Student: I want to learn what makes a binder better against this target, a DUF4242 domain-containing protein from Actinomycetota. The binder is a minibinder of 94 residues.
Target sequence: MPREMGPEELQGAAAHSNETLEAMRSEGKDISWRHSYGTADKSFCIYEAADEGLVQEHSERSGFPADVISEVGGVIGPETADG
Starting binder sequence: SLYLYFAEMNPGGKDKPEEYMKVIIAVVENYDEDVLLQIAREIKKQFPSEEEFRRIAEENVKGLSPEKRKRVLRVVELAMNYDYDEKEKKFIRR

A model of the two together, with the target as the first chain:
């Protein structure tokens, strides 16, 4: 049964992922984790970032493989931009 | 921007397609349709056919509240009727 991944379910991997995110943010890089779900075989994560390269960098530095990275609704119309 | 990131954590794994439908159900109330559609699109790829994707969705929404069932099935229908254009970052009706 897939479930929301909390801190206890993200033990060693989550700790390293969080350390990597904090390190990147201390370097002035705009990236944050939103939500993760896991099955026995896969992890499905949502990140907010200034660009896709930051998500790729996090994958490389943390050791989490990135099979797919997809930008969500990147050119959705003006109604989604608060300005 | 939001980015959807999928990782194969266990390459020799034993997930059945039904497990991925349960992911859609688990997140359906947390996100807007654009995020849900991206998730559903990737999950649909794990099924042998769109017919099986729809059939498993209909089976797995039994027991959900009417509102949640409606929202899941709407996301499933959108995923079946729209493709994602990677260059334009938009969903395009098939």
How does the starting design sit?

Tutor: Its first strand, Ser1 to Glu8, lies between two target strands. Backbone hydrogen bonds alternate between target residues 43 to 49 on one side and 67 to 72 on the other. The loop after it, including Asp15, meets target Thr39 to Asp41. Helix 1 covers target Tyr37 and Phe44, helix 2 rests near target Val72, and the last strands reach target Glu71 and Val75. Keep in mind that all of this, structures and outcomes alike, is computed by a structure prediction model, and no experiment has checked it.

Student: Take L4Y with Y31A. Leu4, in strand 1, packs on target Ile46 and pairs through its backbone with target Ser70. Tyr31, in a loop, hydrogen-bonds to target His35 and packs on His35 and Ile46. Tell me if this variant compromises binding.

Tutor: Yes, predicted binding is compromised, so the working design stays as it is. The model settles on no reliable placement, so the new contacts can't be read. One likely reason is that alanine is too small to replace the tyrosine's packing and can't make its hydrogen bond, but the pair can't be separated.

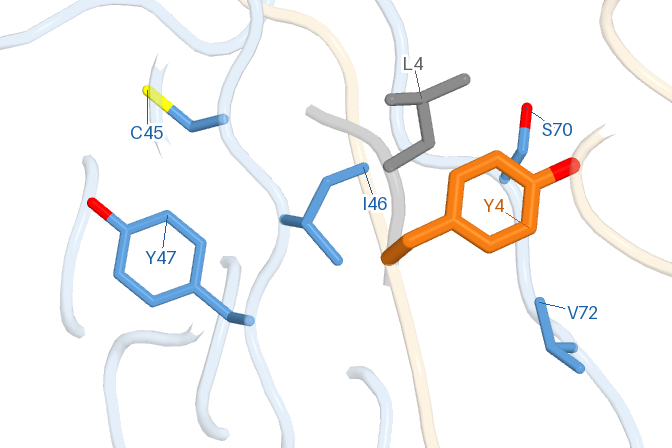
L4Y in close-up, with the old side chain gray, the new one orange, and target residues including Ile46, Ser70 and Val72 blue. These views use one predicted model apiece and draw its polar contacts as dashes; the text goes by what most predictions agree on, which may be fewer bonds.

Student: Would E19F with V27D make the binder better? Both sit in helix 1. Glu19 only grazes target Met1, Pro2 and Thr39, while Val27 packs on target Tyr37.

Tutor: Probably not; it is predicted to be worse, and the working design is kept. Again the placement is too uncertain to read contacts. Perhaps aspartate puts a charge where a greasy side chain had rested against Tyr37's ring. What E19F contributes is unknown.

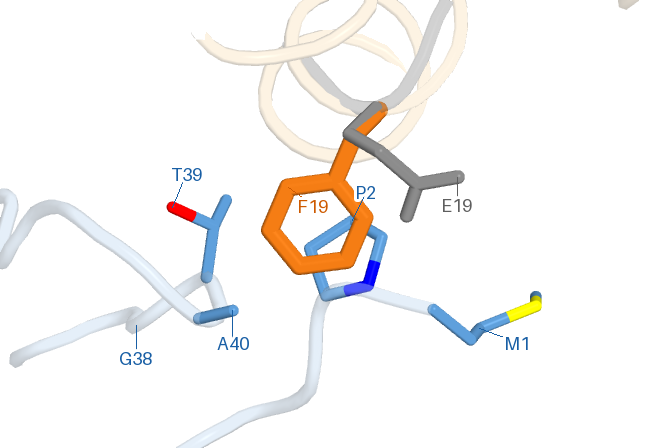
E19F laid onto the earlier design's pose, near target Met1, Pro2 and Thr39.

Student: Next, E8R and Y31L. Glu8, in strand 1, forms a salt bridge with target Lys42 and a backbone hydrogen bond to target Asp67, though its charge also sits near the like charges of Asp41 and Asp67. Tyr31 has the His35 and Ile46 contacts from before. Is binding preserved, improved, or reduced?

Tutor: Reduced, by prediction, so neither mutation is carried forward. There is no dependable pose to inspect. A plausible cause is that arginine sets a positive charge near Lys42 where an attraction had been. Leucine also can't replace tyrosine's hydrogen bond, so the blame may be shared.

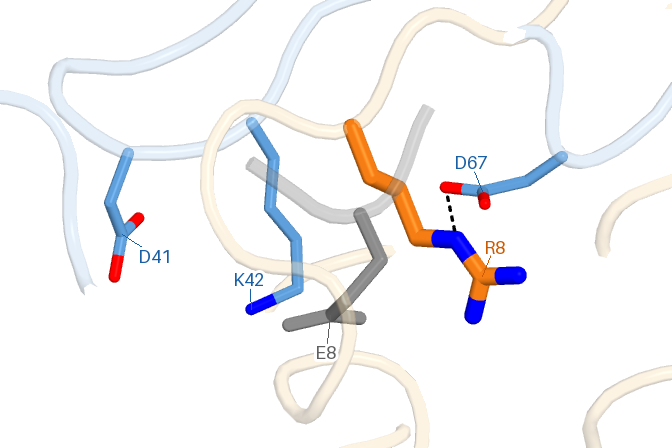
E8R beside target Asp41, Lys42 and Asp67.

Student: State whether D15E with Y20D is favourable or unfavourable. Asp15, in the loop, hydrogen-bonds to target Thr39 and to the backbone of Ala40 and Asp41. Tyr20, in helix 1, packs on target Thr39, Lys42 and Phe44.

Tutor: Unfavourable, according to the model, and the working design doesn't change. The new contacts are too uncertain to describe. D15E keeps the acid, whereas Y20D swaps a large ring for a small charged group, so position 20 is the likelier culprit, though this variant can't prove it.

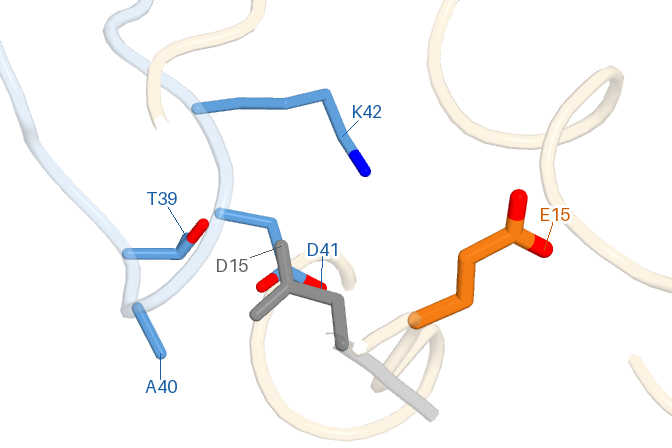
D15E near target Thr39, Ala40, Asp41 and Lys42.

Student: Now Y5L with Q38H. Tyr5, in strand 1, pairs by backbone with target Cys45, packs on a group including Tyr47, Phe64, Pro65 and Ala66, and hydrogen-bonds to Ser59 and to the backbone of Phe64 and Pro65. Gln38, in helix 2, packs on target Val72 and hydrogen-bonds to Glu71's backbone. Tell me if binding is compromised.

Tutor: It isn't; predicted binding is far stronger, and Leu5 and His38 join the working design. Leu5 keeps the Cys45 pairing and packs on Tyr47, Phe64 and Ala66, but loses the side-chain hydrogen bonds. His38 keeps only Val72. Elsewhere, Lys89 gains a salt bridge with target Glu71. The contacts don't account for so large a gain; perhaps a smaller, wholly greasy side chain suits the surroundings of Phe64 and Ala66.

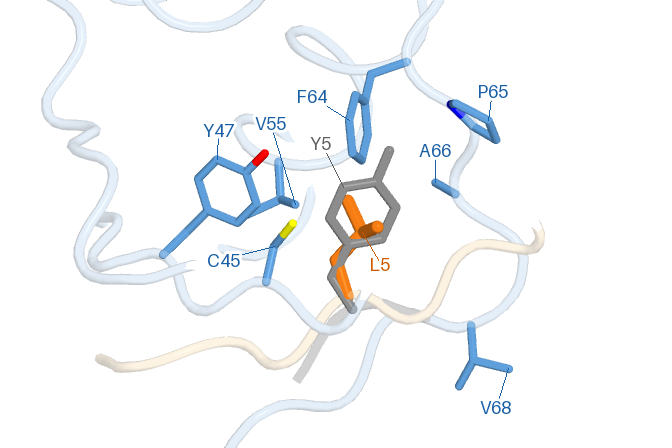
Y5L among target Cys45, Tyr47, Phe64, Pro65 and Ala66.

Student: Would Y3A with F91Y improve it further? Tyr3, in strand 1, pairs by backbone with target Tyr47, packs on residues including Glu52, Val55 and Glu71, and hydrogen-bonds to Glu52's backbone. Phe91, in strand 3, packs on target Ile76.

Tutor: Probably not; the prediction is worse, and the working design stands. Ala3 retains only the Tyr47 backbone pairing, and Tyr91 packs on Gly74 instead of Ile76. The likely reason is the loss of the big ring at position 3, although F91Y may add to it.

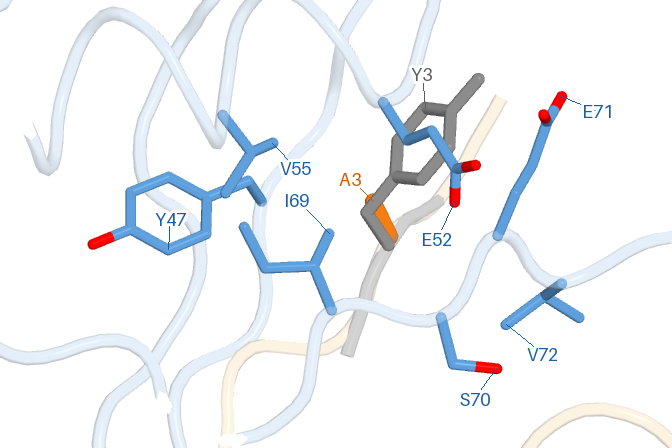
Y3A with target Tyr47, Glu52, Val55 and Glu71.

Student: Following D15H with L37F, is binding preserved, improved, or reduced? Asp15 hydrogen-bonds to target Thr39 and Asp41's backbone, and Leu37, in helix 2, packs on target Ile76.

Tutor: Reduced, and by a large margin in the prediction, so both mutations are dropped. His15 packs on Asp41 and Lys42 but makes none of the old hydrogen bonds, and Phe37 has no lasting target contact. Losing the acid's hydrogen bonds probably matters, but the two changes can't be untangled.

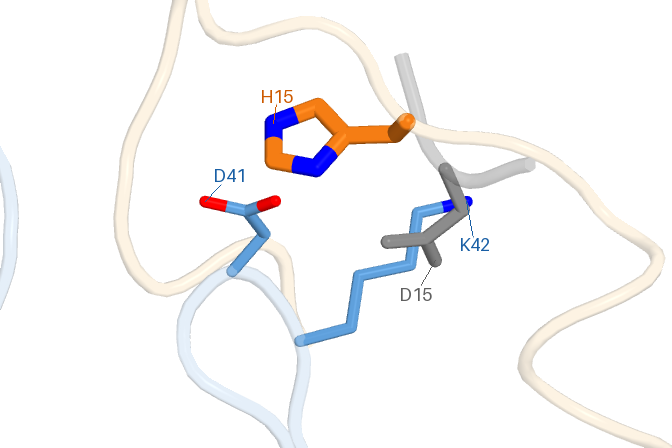
D15H beside target Asp41 and Lys42, with the old binder laid onto the new pose.

Student: State whether Q46V with Y84G is favourable. Gln46, in helix 2, packs on target Lys42. Tyr84, in strand 2, brushes target Glu71, Gly73 and Gly74.

Tutor: Unfavourable, and strongly so by prediction; the working design is unchanged. The model gives no firm pose. The old contacts are too light to explain so large a drop. Glycine removes the whole side chain and adds flexibility, which may unsettle the strand, but that is only an inference.

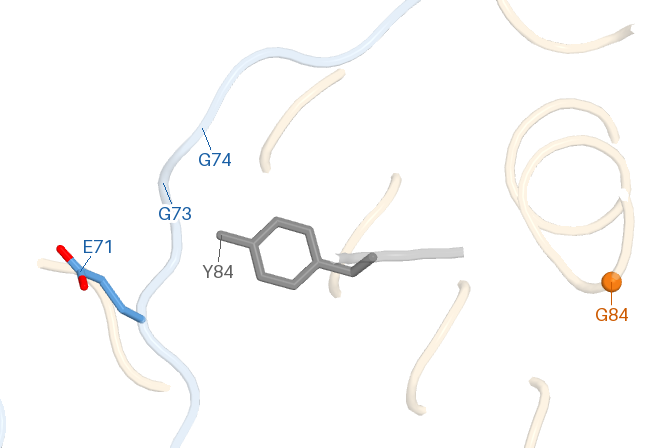
Y84G laid onto the earlier design's pose, near target Glu71, Gly73 and Gly74.

Student: Tell me if F6L with N30Q compromises binding. Phe6, in strand 1, packs on target Phe44 and Val68 and pairs by backbone with Asp67 and Val68. Asn30, in helix 1, hydrogen-bonds to target Tyr37.

Tutor: No, predicted binding is intact, about the same as before. With no gain, the mutations aren't carried forward. Leu6 keeps those contacts and also packs on Lys42, while Gln30 keeps its hydrogen bond. Each swap preserves the side chain's character, which probably explains the tie.

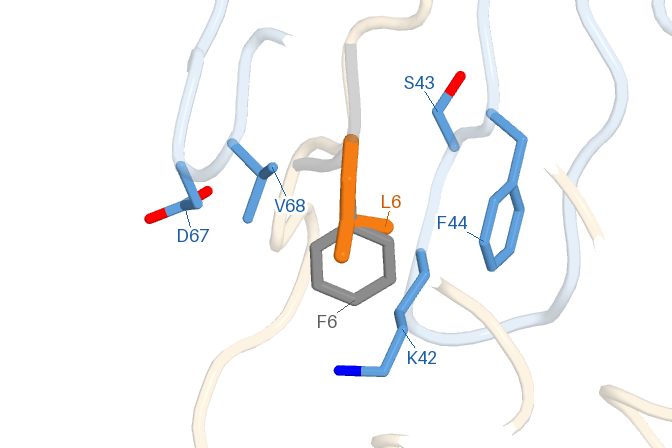
F6L with target Lys42, Phe44, Asp67 and Val68.

Student: Would E8A with Y31F be better? Glu8 still has its Lys42 salt bridge and backbone hydrogen bond to Asp67. Tyr31 hydrogen-bonds to target His35 and packs on His35, Tyr37 and Ile46.

Tutor: Probably not; it looks far worse in the prediction, and the working design holds. Ala8 keeps the backbone hydrogen bond and some packing on Lys42, but no salt bridge. Phe31 still packs on His35 and Ile46, without the hydrogen bond. Losing two polar links at once is the likely reason.

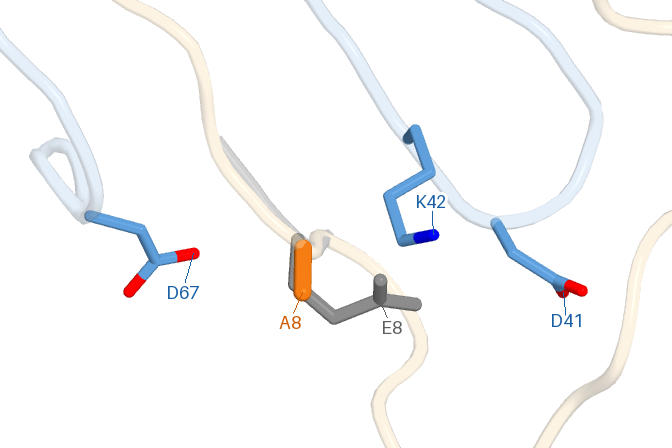
E8A with target Asp41, Lys42 and Asp67.

Student: D15E returns, now with L36Q. Asp15 has its hydrogen bonds to Thr39 and Asp41, and Leu36, in helix 2, has no lasting target contact. Is binding preserved, improved, or reduced?

Tutor: Improved, by prediction, so Glu15 and Gln36 enter the working design. Glu15 keeps the earlier hydrogen bonds and adds one to Ala40's backbone; Gln36 still touches nothing steadily. The longer acid may simply reach further. That would fit Y20D being the harmful partner earlier, but L36Q could also contribute here.

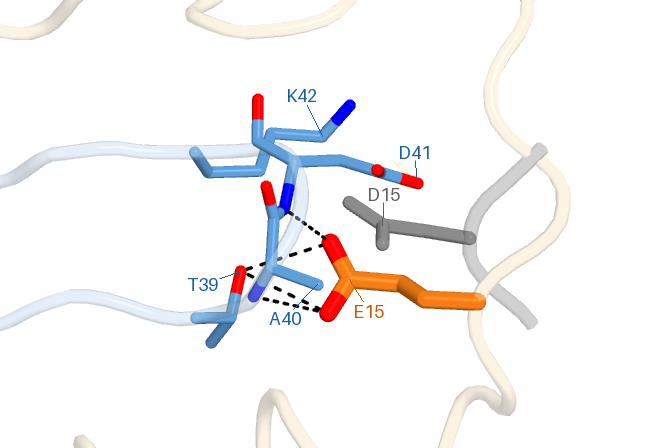
D15E with target Thr39, Ala40, Asp41 and Lys42.

Student: State whether F6W with F91M is favourable. Phe6 packs on target Lys42, Phe44, Asp67 and Val68, and Phe91 on target Gly74 and Ile76.

Tutor: Unfavourable, the model predicts, and the working design stays. Trp6 keeps its backbone pairing and most of its packing, and Met91 even gains backbone pairing with Gly74 and Ile76. These contacts don't explain the loss. Tryptophan's extra bulk may crowd the strand, since the smaller leucine was tolerated.

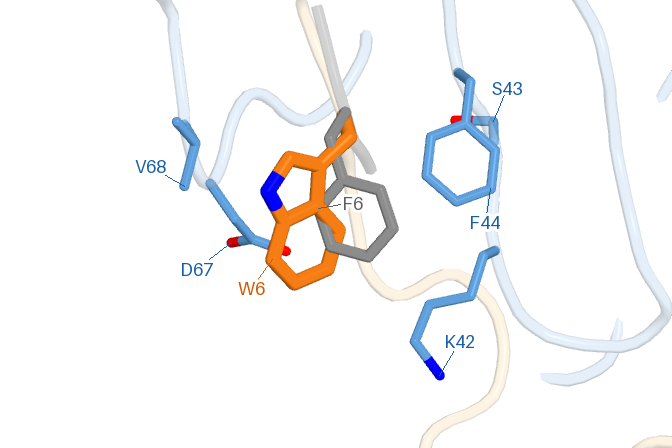
F6W with target Lys42, Phe44, Asp67 and Val68.

Student: Tell me if E8A with F91L compromises binding. Glu8 holds target Lys42 by a salt bridge, and Phe91 packs on target Gly74 and Ile76.

Tutor: Yes, binding is predicted to be weaker, so both are left out. Ala8 keeps its backbone hydrogen bond to Asp67 and touches Lys42, but the salt bridge is gone, even though Glu15 now forms one there. Leu91 barely reaches Ile76. Lost charge pairing and lost ring packing are both plausible causes.

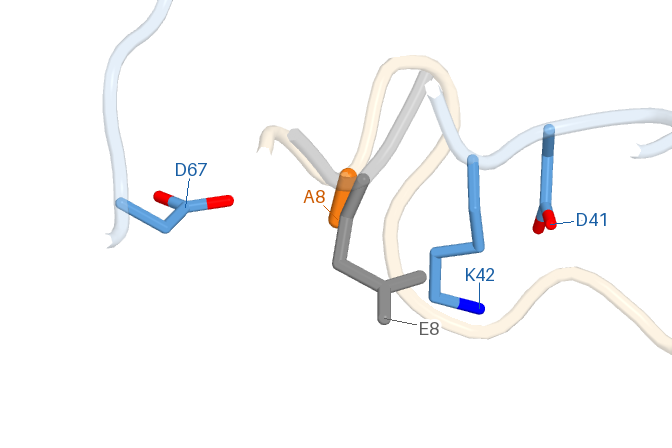
E8A beside target Asp41, Lys42 and Asp67.

Student: Would Y3W with Y20L make the binder better? Tyr3 packs on target Ala49, Asp51, Glu52, Val55 and Glu71 and hydrogen-bonds to Glu52's backbone. Tyr20 packs on target Thr39 and Lys42.

Tutor: Probably, yes; the prediction is better, and Trp3 and Leu20 are carried forward. Trp3 keeps all that packing, adds Ser70, and hydrogen-bonds to Ala49's backbone instead of Glu52's. Leu20 packs on Thr39 and Phe44. The larger ring likely covers more surface, but neither mutation is tested alone.

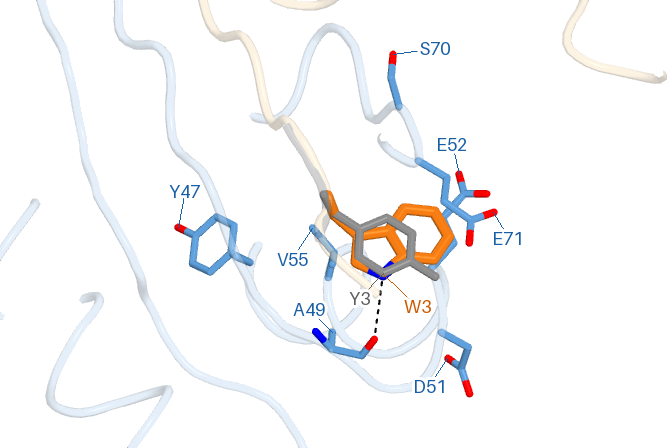
Y3W with target Ala49, Glu52, Val55, Ser70 and Glu71.

Student: What about P11D with E19M? Pro11, in the loop, has no lasting contact. Glu19 packs on target Thr39 and hydrogen-bonds to Ala40's backbone. Is binding preserved, improved, or reduced?

Tutor: Reduced, in the prediction, and the working design is kept. Met19 still packs on Thr39 but can't make the hydrogen bond, which is a likely reason. Asp11 touches nothing steadily. Glu15's salt bridge with Lys42 also disappears.

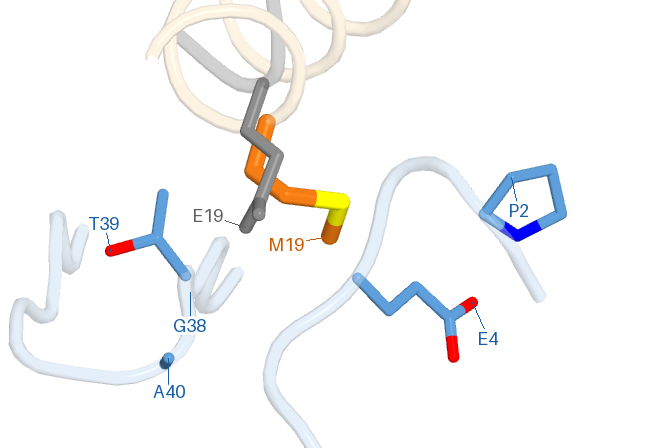
E19M near target Pro2, Thr39 and Ala40.

Student: State whether L4I with K89V is favourable. Leu4 packs on target Phe44 and pairs by backbone with Ser70; Lys89, in strand 3, forms a salt bridge with target Glu71.

Tutor: Neither; it is predicted to be neutral, so the working design doesn't change. Ile4 keeps the Ser70 pairing and packs on Val72 instead of Phe44. Val89 loses the salt bridge and packs on Gly73. Isoleucine is as greasy as leucine and similar in size, so tolerance there makes sense.

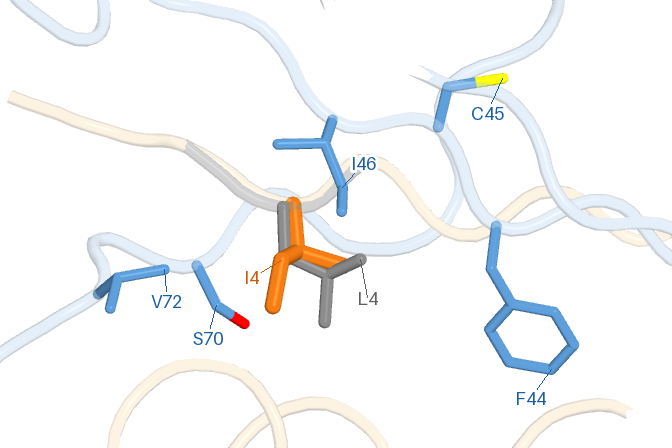
L4I with target Phe44, Ser70 and Val72.

Student: Tell me if A7H with L20S compromises binding. Ala7, in strand 1, pairs by backbone with target Ser43 and packs on Pro65. Leu20 packs on target Thr39 and Phe44.

Tutor: Yes, predicted binding is compromised, and neither is adopted. His7 keeps both contacts and adds a hydrogen bond to Asp67, yet Ser20 only skims Thr39. Serine is probably too small and polar to replace leucine against Phe44, though A7H isn't cleared of blame.

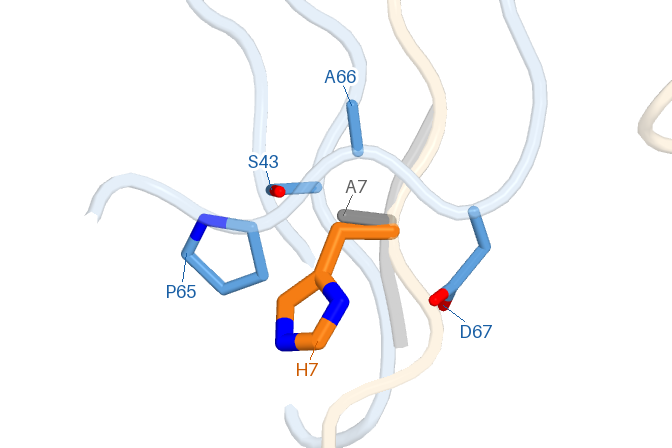
A7H with target Ser43, Pro65 and Asp67.

Student: Would W3Y with Q46A help? Trp3 packs on target residues from Ala49 to Val55 plus Ser70 and Glu71, and hydrogen-bonds to Ala49's backbone. Gln46 packs on target Lys42.

Tutor: Probably not; it is predicted to be worse, and the working design stands. Tyr3 loses the Ser70 packing and hydrogen-bonds to Glu52's backbone again, while Ala46 hardly meets Lys42. Both side chains are smaller, so reduced coverage is a reasonable guess.

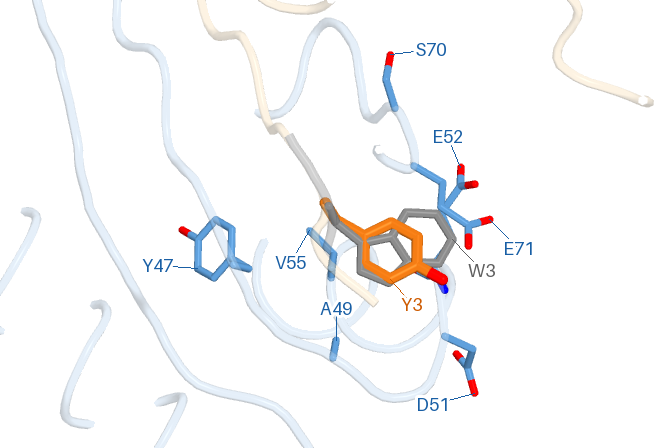
W3Y with target Ala49, Glu52, Val55, Ser70 and Glu71.

Student: So which design finishes on top?

Tutor: The one that took in Y3W and Y20L. Relative to the start it carries Y3W, Y5L, D15E, Y20L, L36Q and Q38H, and it is predicted to bind far better.
Final binder sequence: SLWLLFAEMNPGGKEKPEELMKVIIAVVENYDEDVQLHIAREIKKQFPSEEEFRRIAEENVKGLSPEKRKRVLRVVELAMNYDYDEKEKKFIRR

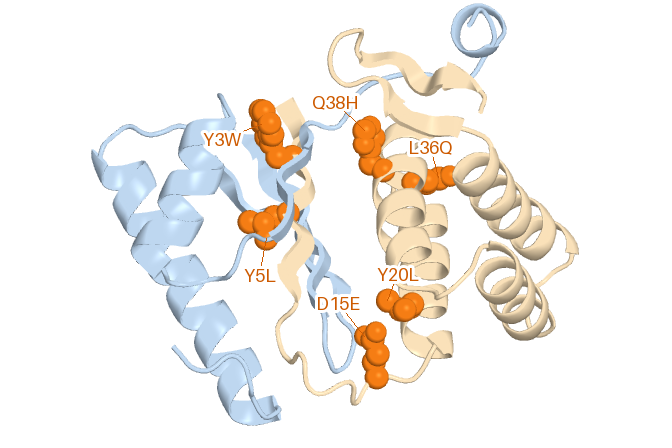
The whole final complex, with the target pale blue, the binder pale orange, and the side chains that differ from the start shown as orange spheres.

Student: What does this target want from a binder, then?

Tutor: The predictions favor a strand lying between target residues 43 to 49 and 67 to 72, held by backbone pairing. Along it, position 3 wants a large aromatic, tryptophan above all, over Glu52 and Val55. Position 5 suits leucine near Phe64 and Ala66. Position 4 accepts leucine or isoleucine, and position 6 phenylalanine or leucine; the bulkier rings tried at both came with losses.

Around Lys42 and Thr39, acids look best: glutamate at 8, and glutamate at 15, where histidine came with a large loss. Glutamate also looks worth keeping at 19. Position 20 favors leucine against Phe44, and position 31 tyrosine, which both packs and hydrogen-bonds to His35. Phenylalanine at 91, near Ile76, is the safest choice seen.

Avoid removing the charge at 8, placing small or charged side chains at 20, or trimming 31 to alanine, leucine or phenylalanine. Be wary of shortening Gln46 or stripping Tyr84 to glycine. Since the mutations always came in pairs, treat each of these as a lean rather than a proof.